A tyrosine on a β-strand, with a histidine, a serine and aliphatic side chains nearby and positive charges around them, marks the binding site on this thermonuclease family protein from Aliarcobacter. The binder is a 64-residue miniprotein that presents two helices to the site. All structures and changes in binding described here are computed, not measured.

Target sequence: MRFLLICLVFIINIYANEIKGKVIHISDGDTIYVLTPQREKYKIRLNDIDAPENKQAFGNKSKENLKKYIYNKNVSVLYNSKDKYGRILGTVYLNNQDINLQQLKDGFAWVYKKYSKNIIYYKAEKEA

Starting binder: QPSPEERRAREEVTSELFAVIEPIERMLAALAEEDSPDPATEEVARQLRVLHEQTMEVVFALIQ

On the binder's first helix, Phe18 rests against target Ile24, His25 and Tyr33, and Glu11 against target Tyr71. Glu22 hydrogen-bonds to target His25 and Ser27, while Glu25 hydrogen-bonds to target Tyr33 and pairs with target Lys41. On the second helix, Met56, Glu57, Phe60 and Ile63 together cover target Ile24, Leu35, Arg39 and Lys41. This design is the first baseline. Every edit is made to the binder, and a design that beats the baseline replaces it.

Swapping in Met56Phe and Ala61Glu gives a stronger predicted binder. Met56 lay against target Lys41; Phe56 keeps that contact and also reaches target Tyr33, plausibly because a broad ring can cover both. Position 61 makes no lasting contact before or after. Elsewhere, binder Ala29 meets target Tyr85, and binder Glu25 gives up its salt bridge to target Lys41. The credit cannot be divided, and both edits enter the baseline.

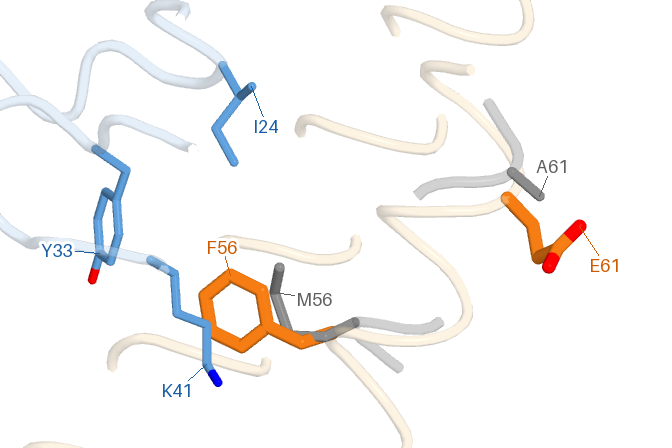
The design with Met56Phe and Ala61Glu near target Ile24, Tyr33 and Lys41, with old side chains gray, new ones orange and target residues blue. The close-ups each come from a single predicted structure, whose polar contacts are dashed; the discussion ignores those that don't recur across predictions.

Following Phe18Trp, Glu22Thr and Phe60Val, the complex shows impaired predicted binding. Trp18 touches the same residues as Phe18, but Thr22, short and uncharged, loses the hydrogen bonds to target His25 and Ser27. Val60 keeps target Leu35 and lets go of Arg39. New salt bridges from the second helix apparently do not compensate, and the baseline stands.

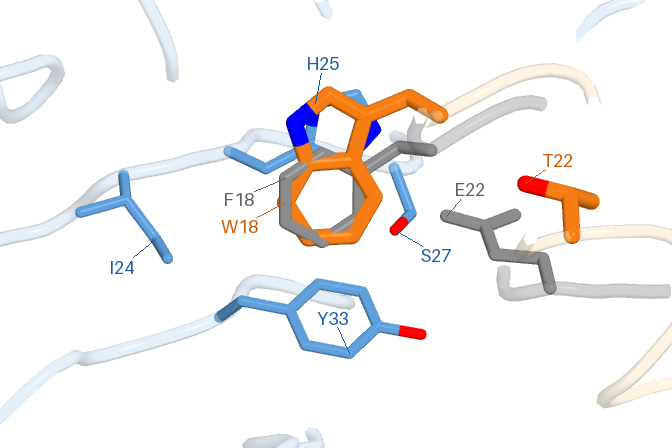
Phe18Trp and Glu22Thr beside target Ile24, His25, Ser27 and Tyr33.

With Glu11Val, Phe18His and Phe56Gln, computed binding is greatly weakened. The binder cannot be placed reliably on the target, so there are no new contacts to read. Both phenylalanines lay against target Tyr33, and making them polar together may remove much of the interface's hydrophobic core.

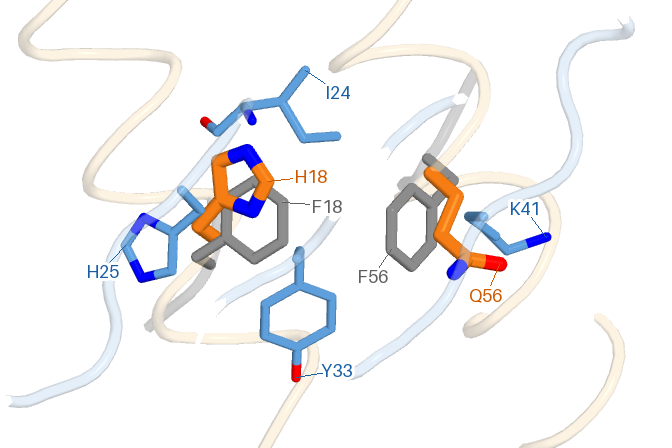
Phe56Gln and Phe18His, laid onto the earlier design's pose, with target Ile24, His25, Tyr33 and Lys41.

The Ser15Gln, Glu25Asp design looks about level with the baseline in the predictions. Ser15 only grazed target His25, whereas Gln15 hydrogen-bonds to it, to target Tyr71 and to the backbone of target Ile24. Asp25 keeps the hydrogen bond to target Tyr33 and the salt bridge that Glu25 now makes with target Lys43, but no longer lies against the ring. Added hydrogen bonds need not pay, since polar groups must shed water to form them. Neither edit is kept.

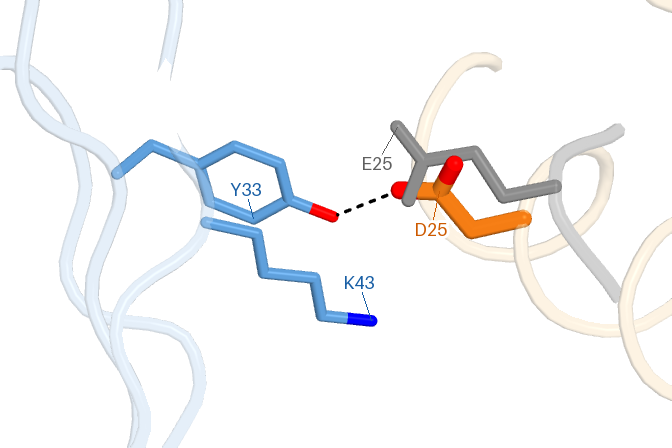
Glu25Asp beside target Tyr33 and Lys43.

In the Ser15Ile, Ile21Val, Phe60Pro design, the modelled hold on the target is much weaker. Positions 15 and 21 lose their faint contacts with target His25 and Tyr33. Pro60 still meets target Leu35 but not Arg39, which also loses its salt bridge to binder Glu57. Proline lacks the backbone NH that a helix needs, so distortion of the second helix is a likely contributor.

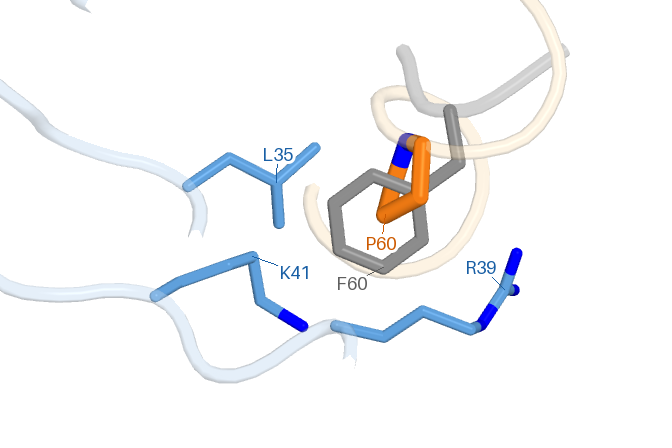
Phe60Pro with target Leu35, Arg39 and Lys41.

Introducing Glu33Asp, Phe60Ile and Ile63Val is expected to strengthen binding. Ile60 keeps target Leu35 while releasing Arg39, and binder Glu61 forms a salt bridge with that arginine. Val63 stays against target Ile24 and adds a backbone hydrogen bond to target Lys22. Binder position 33 only brushes target Tyr85 in either form. Smaller hydrophobic side chains may seat this end of the helix better, though no edit is tested alone. All three join the baseline.

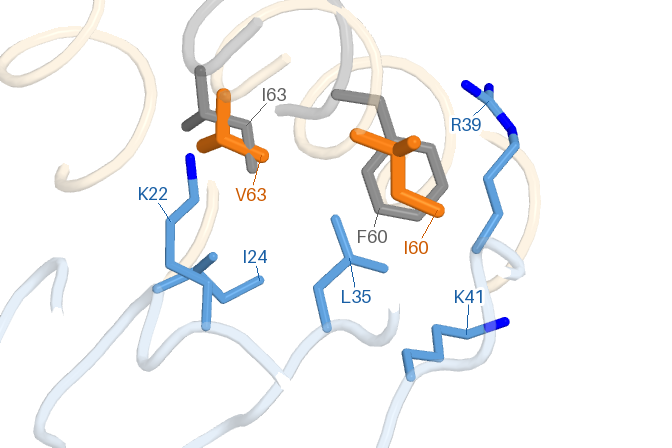
Ile63Val and Phe60Ile among target Lys22, Ile24, Leu35, Arg39 and Lys41.

After Ile21Val, Glu22Asp and Asp35Gly, predicted binding declines. Asp22 is one methylene shorter than Glu22 and, in this design, falls short of hydrogen bonding to target His25 and Ser27. Binder Phe18 also slips off target Ile24. Position 21 remains in slight contact with target Tyr33, and binder position 35, in a loop, stays clear of the target. The lost bonds and packing may account for the decline.

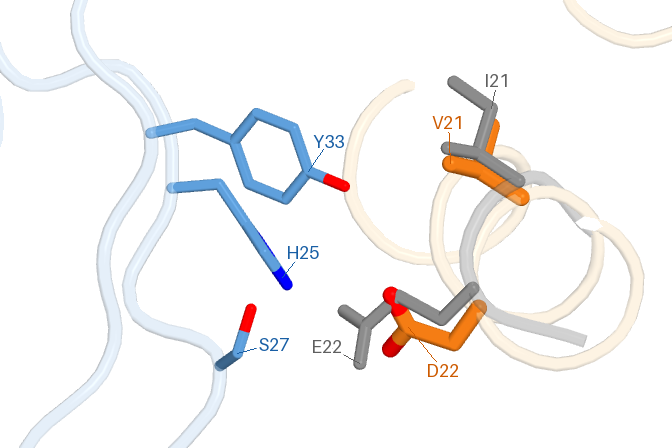
Glu22Asp and Ile21Val near target His25, Ser27 and Tyr33.

For Glu11Leu, Glu25Ile and Val63Gln, the prediction falls far below the baseline. No dependable binding arrangement emerges. Isoleucine cannot reproduce Glu25's bonds to target Tyr33 and Lys43, and glutamine puts a polar group where valine met target Ile24. Either could matter more than the change at position 11, which hardly touched target Tyr71.

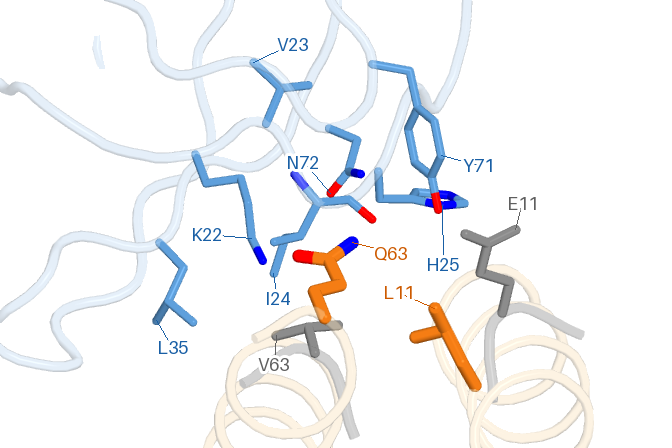
Val63Gln and Glu11Leu, laid onto the earlier design's pose, with target Lys22, Ile24, His25, Leu35 and Tyr71.

The Phe18Lys, Glu22Asp, Glu25Val design looks like a large step backward in the calculation. It too has no trustworthy placement. The edits alter the first helix's main contacts with target Tyr33 all at once, replacing a ring with a positive charge on an already basic surface and removing the acid that paired with target Lys43.

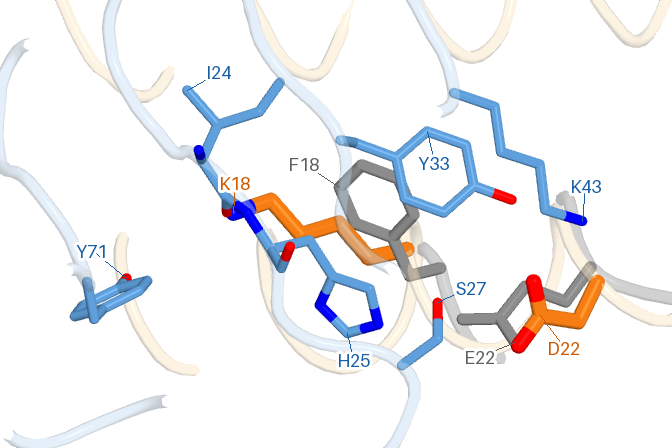
Phe18Lys and Glu22Asp, laid onto the earlier design's pose, with target Ile24, His25, Ser27, Tyr33 and Lys43.

In the Glu11His, Asp38Ser design, the predicted hold is essentially unchanged. His11 lies against target Tyr71 and hydrogen-bonds to it, where Glu11 made only glancing contact. Loop position 38 of the binder has no stable contact either way. The new interaction sits at the rim of the site and seems to add little, so the baseline stays.

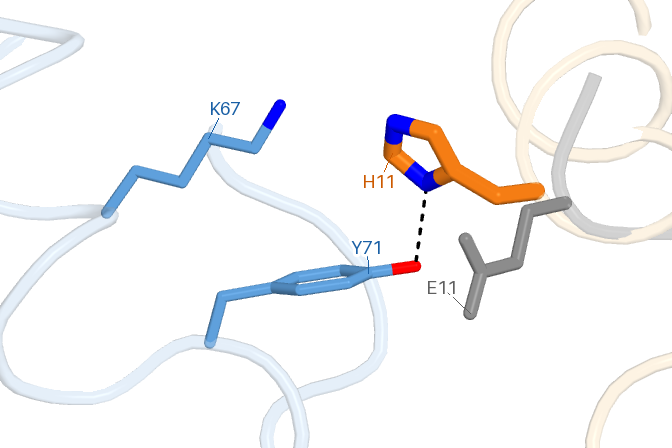
Glu11His near target Lys67 and Tyr71.

Substituting Phe18Tyr, Glu22Ala and Glu57Gln leaves a far weaker predicted binder. The model settles on no convincing complex. Alanine cannot hydrogen-bond to target His25 and Ser27, glutamine cannot form Glu57's salt bridge with target Arg39, and tyrosine adds a hydroxyl to a packed position. Their separate costs are unknown.

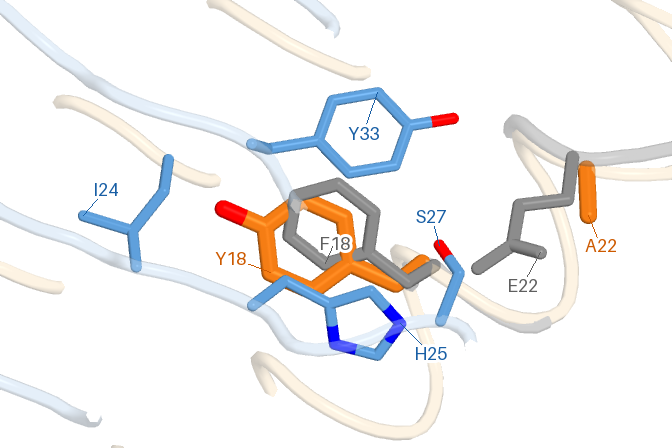
Phe18Tyr and Glu22Ala, laid onto the earlier design's pose, with target Ile24, His25, Ser27 and Tyr33.

Following Phe18Trp and Asp33Asn, the complex shows poorer computed binding. Trp18 again meets target Ile24, His25 and Tyr33, and Asn33 loses only a marginal contact with target Tyr85. The contacts do not explain the result. Both designs containing Trp18 fare worse, hinting that the larger ring fits less well, although the lost negative charge may also count here.

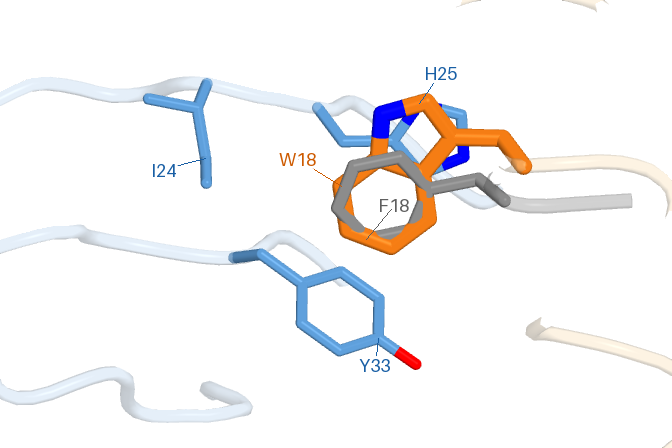
Phe18Trp against target Ile24, His25 and Tyr33.

With Phe18Leu, Ile60Trp and Gln64Lys, predicted binding is sharply reduced. The binder shifts on the target. Leu18 misses target Ile24, bulky Trp60 spans target Leu35 and Arg39, and Lys64 drifts from those two toward target Lys22. Binder Glu22 trades its hydrogen bonds to target His25 and Ser27 for one to Tyr33, and binder Glu25 loses its own bond to that tyrosine. Shrinking one hydrophobic contact while enlarging another may pull the polar groups out of register.

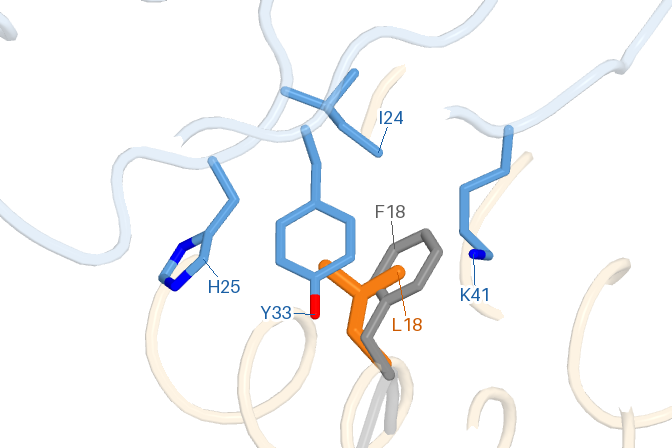
Phe18Leu, with the old binder laid onto the new pose, beside target Ile24, His25, Tyr33 and Lys41.

The Glu22Asp, Thr55Ile, Val59Ile design looks like a step down in the predictions. Asp22 once more only skims target His25 and Ser27. The added hydrophobic bulk finds no new partner: position 55 stays away from the target, and position 59 still just grazes target Ile24. The missing hydrogen bonds are the most visible candidate for the loss.

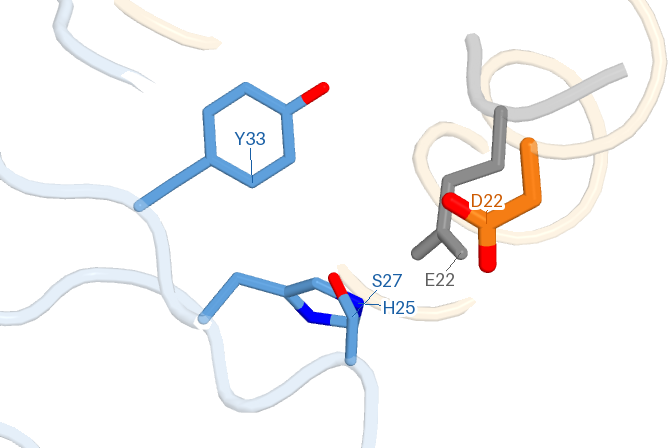
Glu22Asp with target His25, Ser27 and Tyr33.

In the Asp33Glu, Phe56Gln, Val63Glu design, the computed hold is far weaker. Yet Glu33 gains a salt bridge to target Lys84 and a hydrogen bond to target Tyr85, and Glu63 pairs with target Lys22. Against this, Gln56 keeps target Lys41 but loses Tyr33, and Glu63 brings a charge beside hydrophobic target Ile24 and Leu35. Both designs containing Gln56 fall steeply, which suggests that peripheral salt bridges cannot replace the ring there.

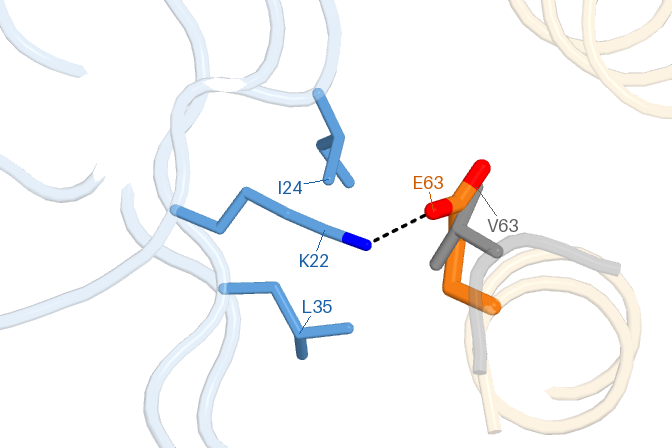
Val63Glu beside target Lys22, Ile24 and Leu35.

Swapping in Thr14Ala, Glu22Asp and Glu25Asp yields a stronger predicted binder. This time Asp22 does hydrogen-bond to target His25 and Ser27, and Asp25 retains its bonds to target Tyr33 and Lys43. Ala14 gives up a slight contact with target Ile24. Binder Ile21 now presses on target Tyr33, and binder Ala32 and Asp33 on target Tyr85, while binder Val63 loses its contacts. Shortening these side chains together may let the first helix sit closer, which would explain why Asp22 reaches its partners here but not beside Glu25. All three edits are kept.

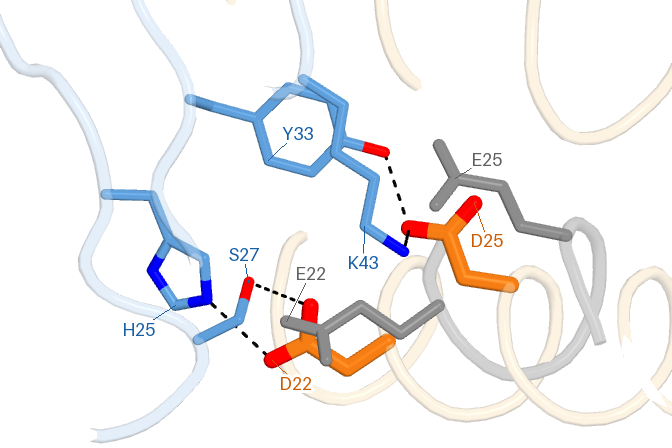
Glu22Asp and Glu25Asp with target His25, Ser27, Tyr33 and Lys43.

This design is the best overall, with a confidently modelled interface and far better predicted binding than the start. It carries Thr14Ala, Glu22Asp, Glu25Asp, Glu33Asp, Met56Phe, Phe60Ile, Ala61Glu and Ile63Val.

Final binder: QPSPEERRAREEVASELFAVIDPIDRMLAALADEDSPDPATEEVARQLRVLHEQTFEVVIELVQ

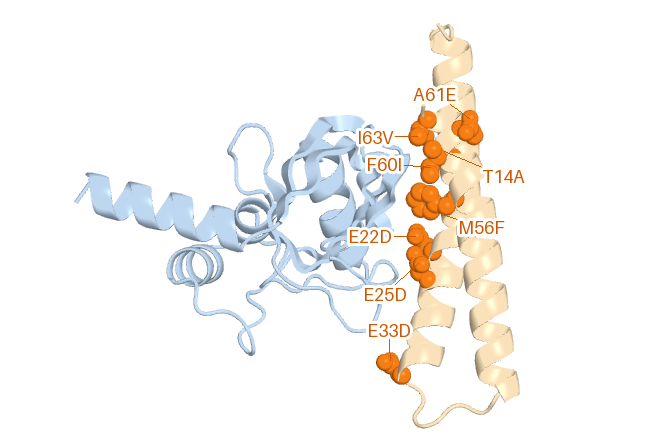
The whole final complex, with the target pale blue, the binder pale orange and side chains that differ from the start as orange spheres.

The predictions favor a binder that surrounds target Tyr33 with hydrophobic side chains: phenylalanine at 18, also covering target Ile24 and His25; phenylalanine at 56, also covering target Ile24 and Lys41; and isoleucine at 21. Binder position 60 suits a medium-sized hydrophobic residue such as isoleucine against target Leu35. Acids belong at binder position 22, facing target His25 and Ser27, and at 25, facing target Tyr33 and Lys43. Glutamate serves at both, while aspartate at 22 is favored only in the design that also shortens 25 and 14. Around the edge, binder Asp33, Glu53 and Glu61 complement target Lys84, Lys41 and Arg39, and binder Ala29 and Ala32 lie against target Tyr85.

Although edits were always tested in groups, the predictions argue against replacing either phenylalanine, removing the acid at 22 or 25, putting proline or tryptophan at 60, or making 63 polar. Extra bonds at the rim bring little predicted benefit and do not make up for a disturbed center.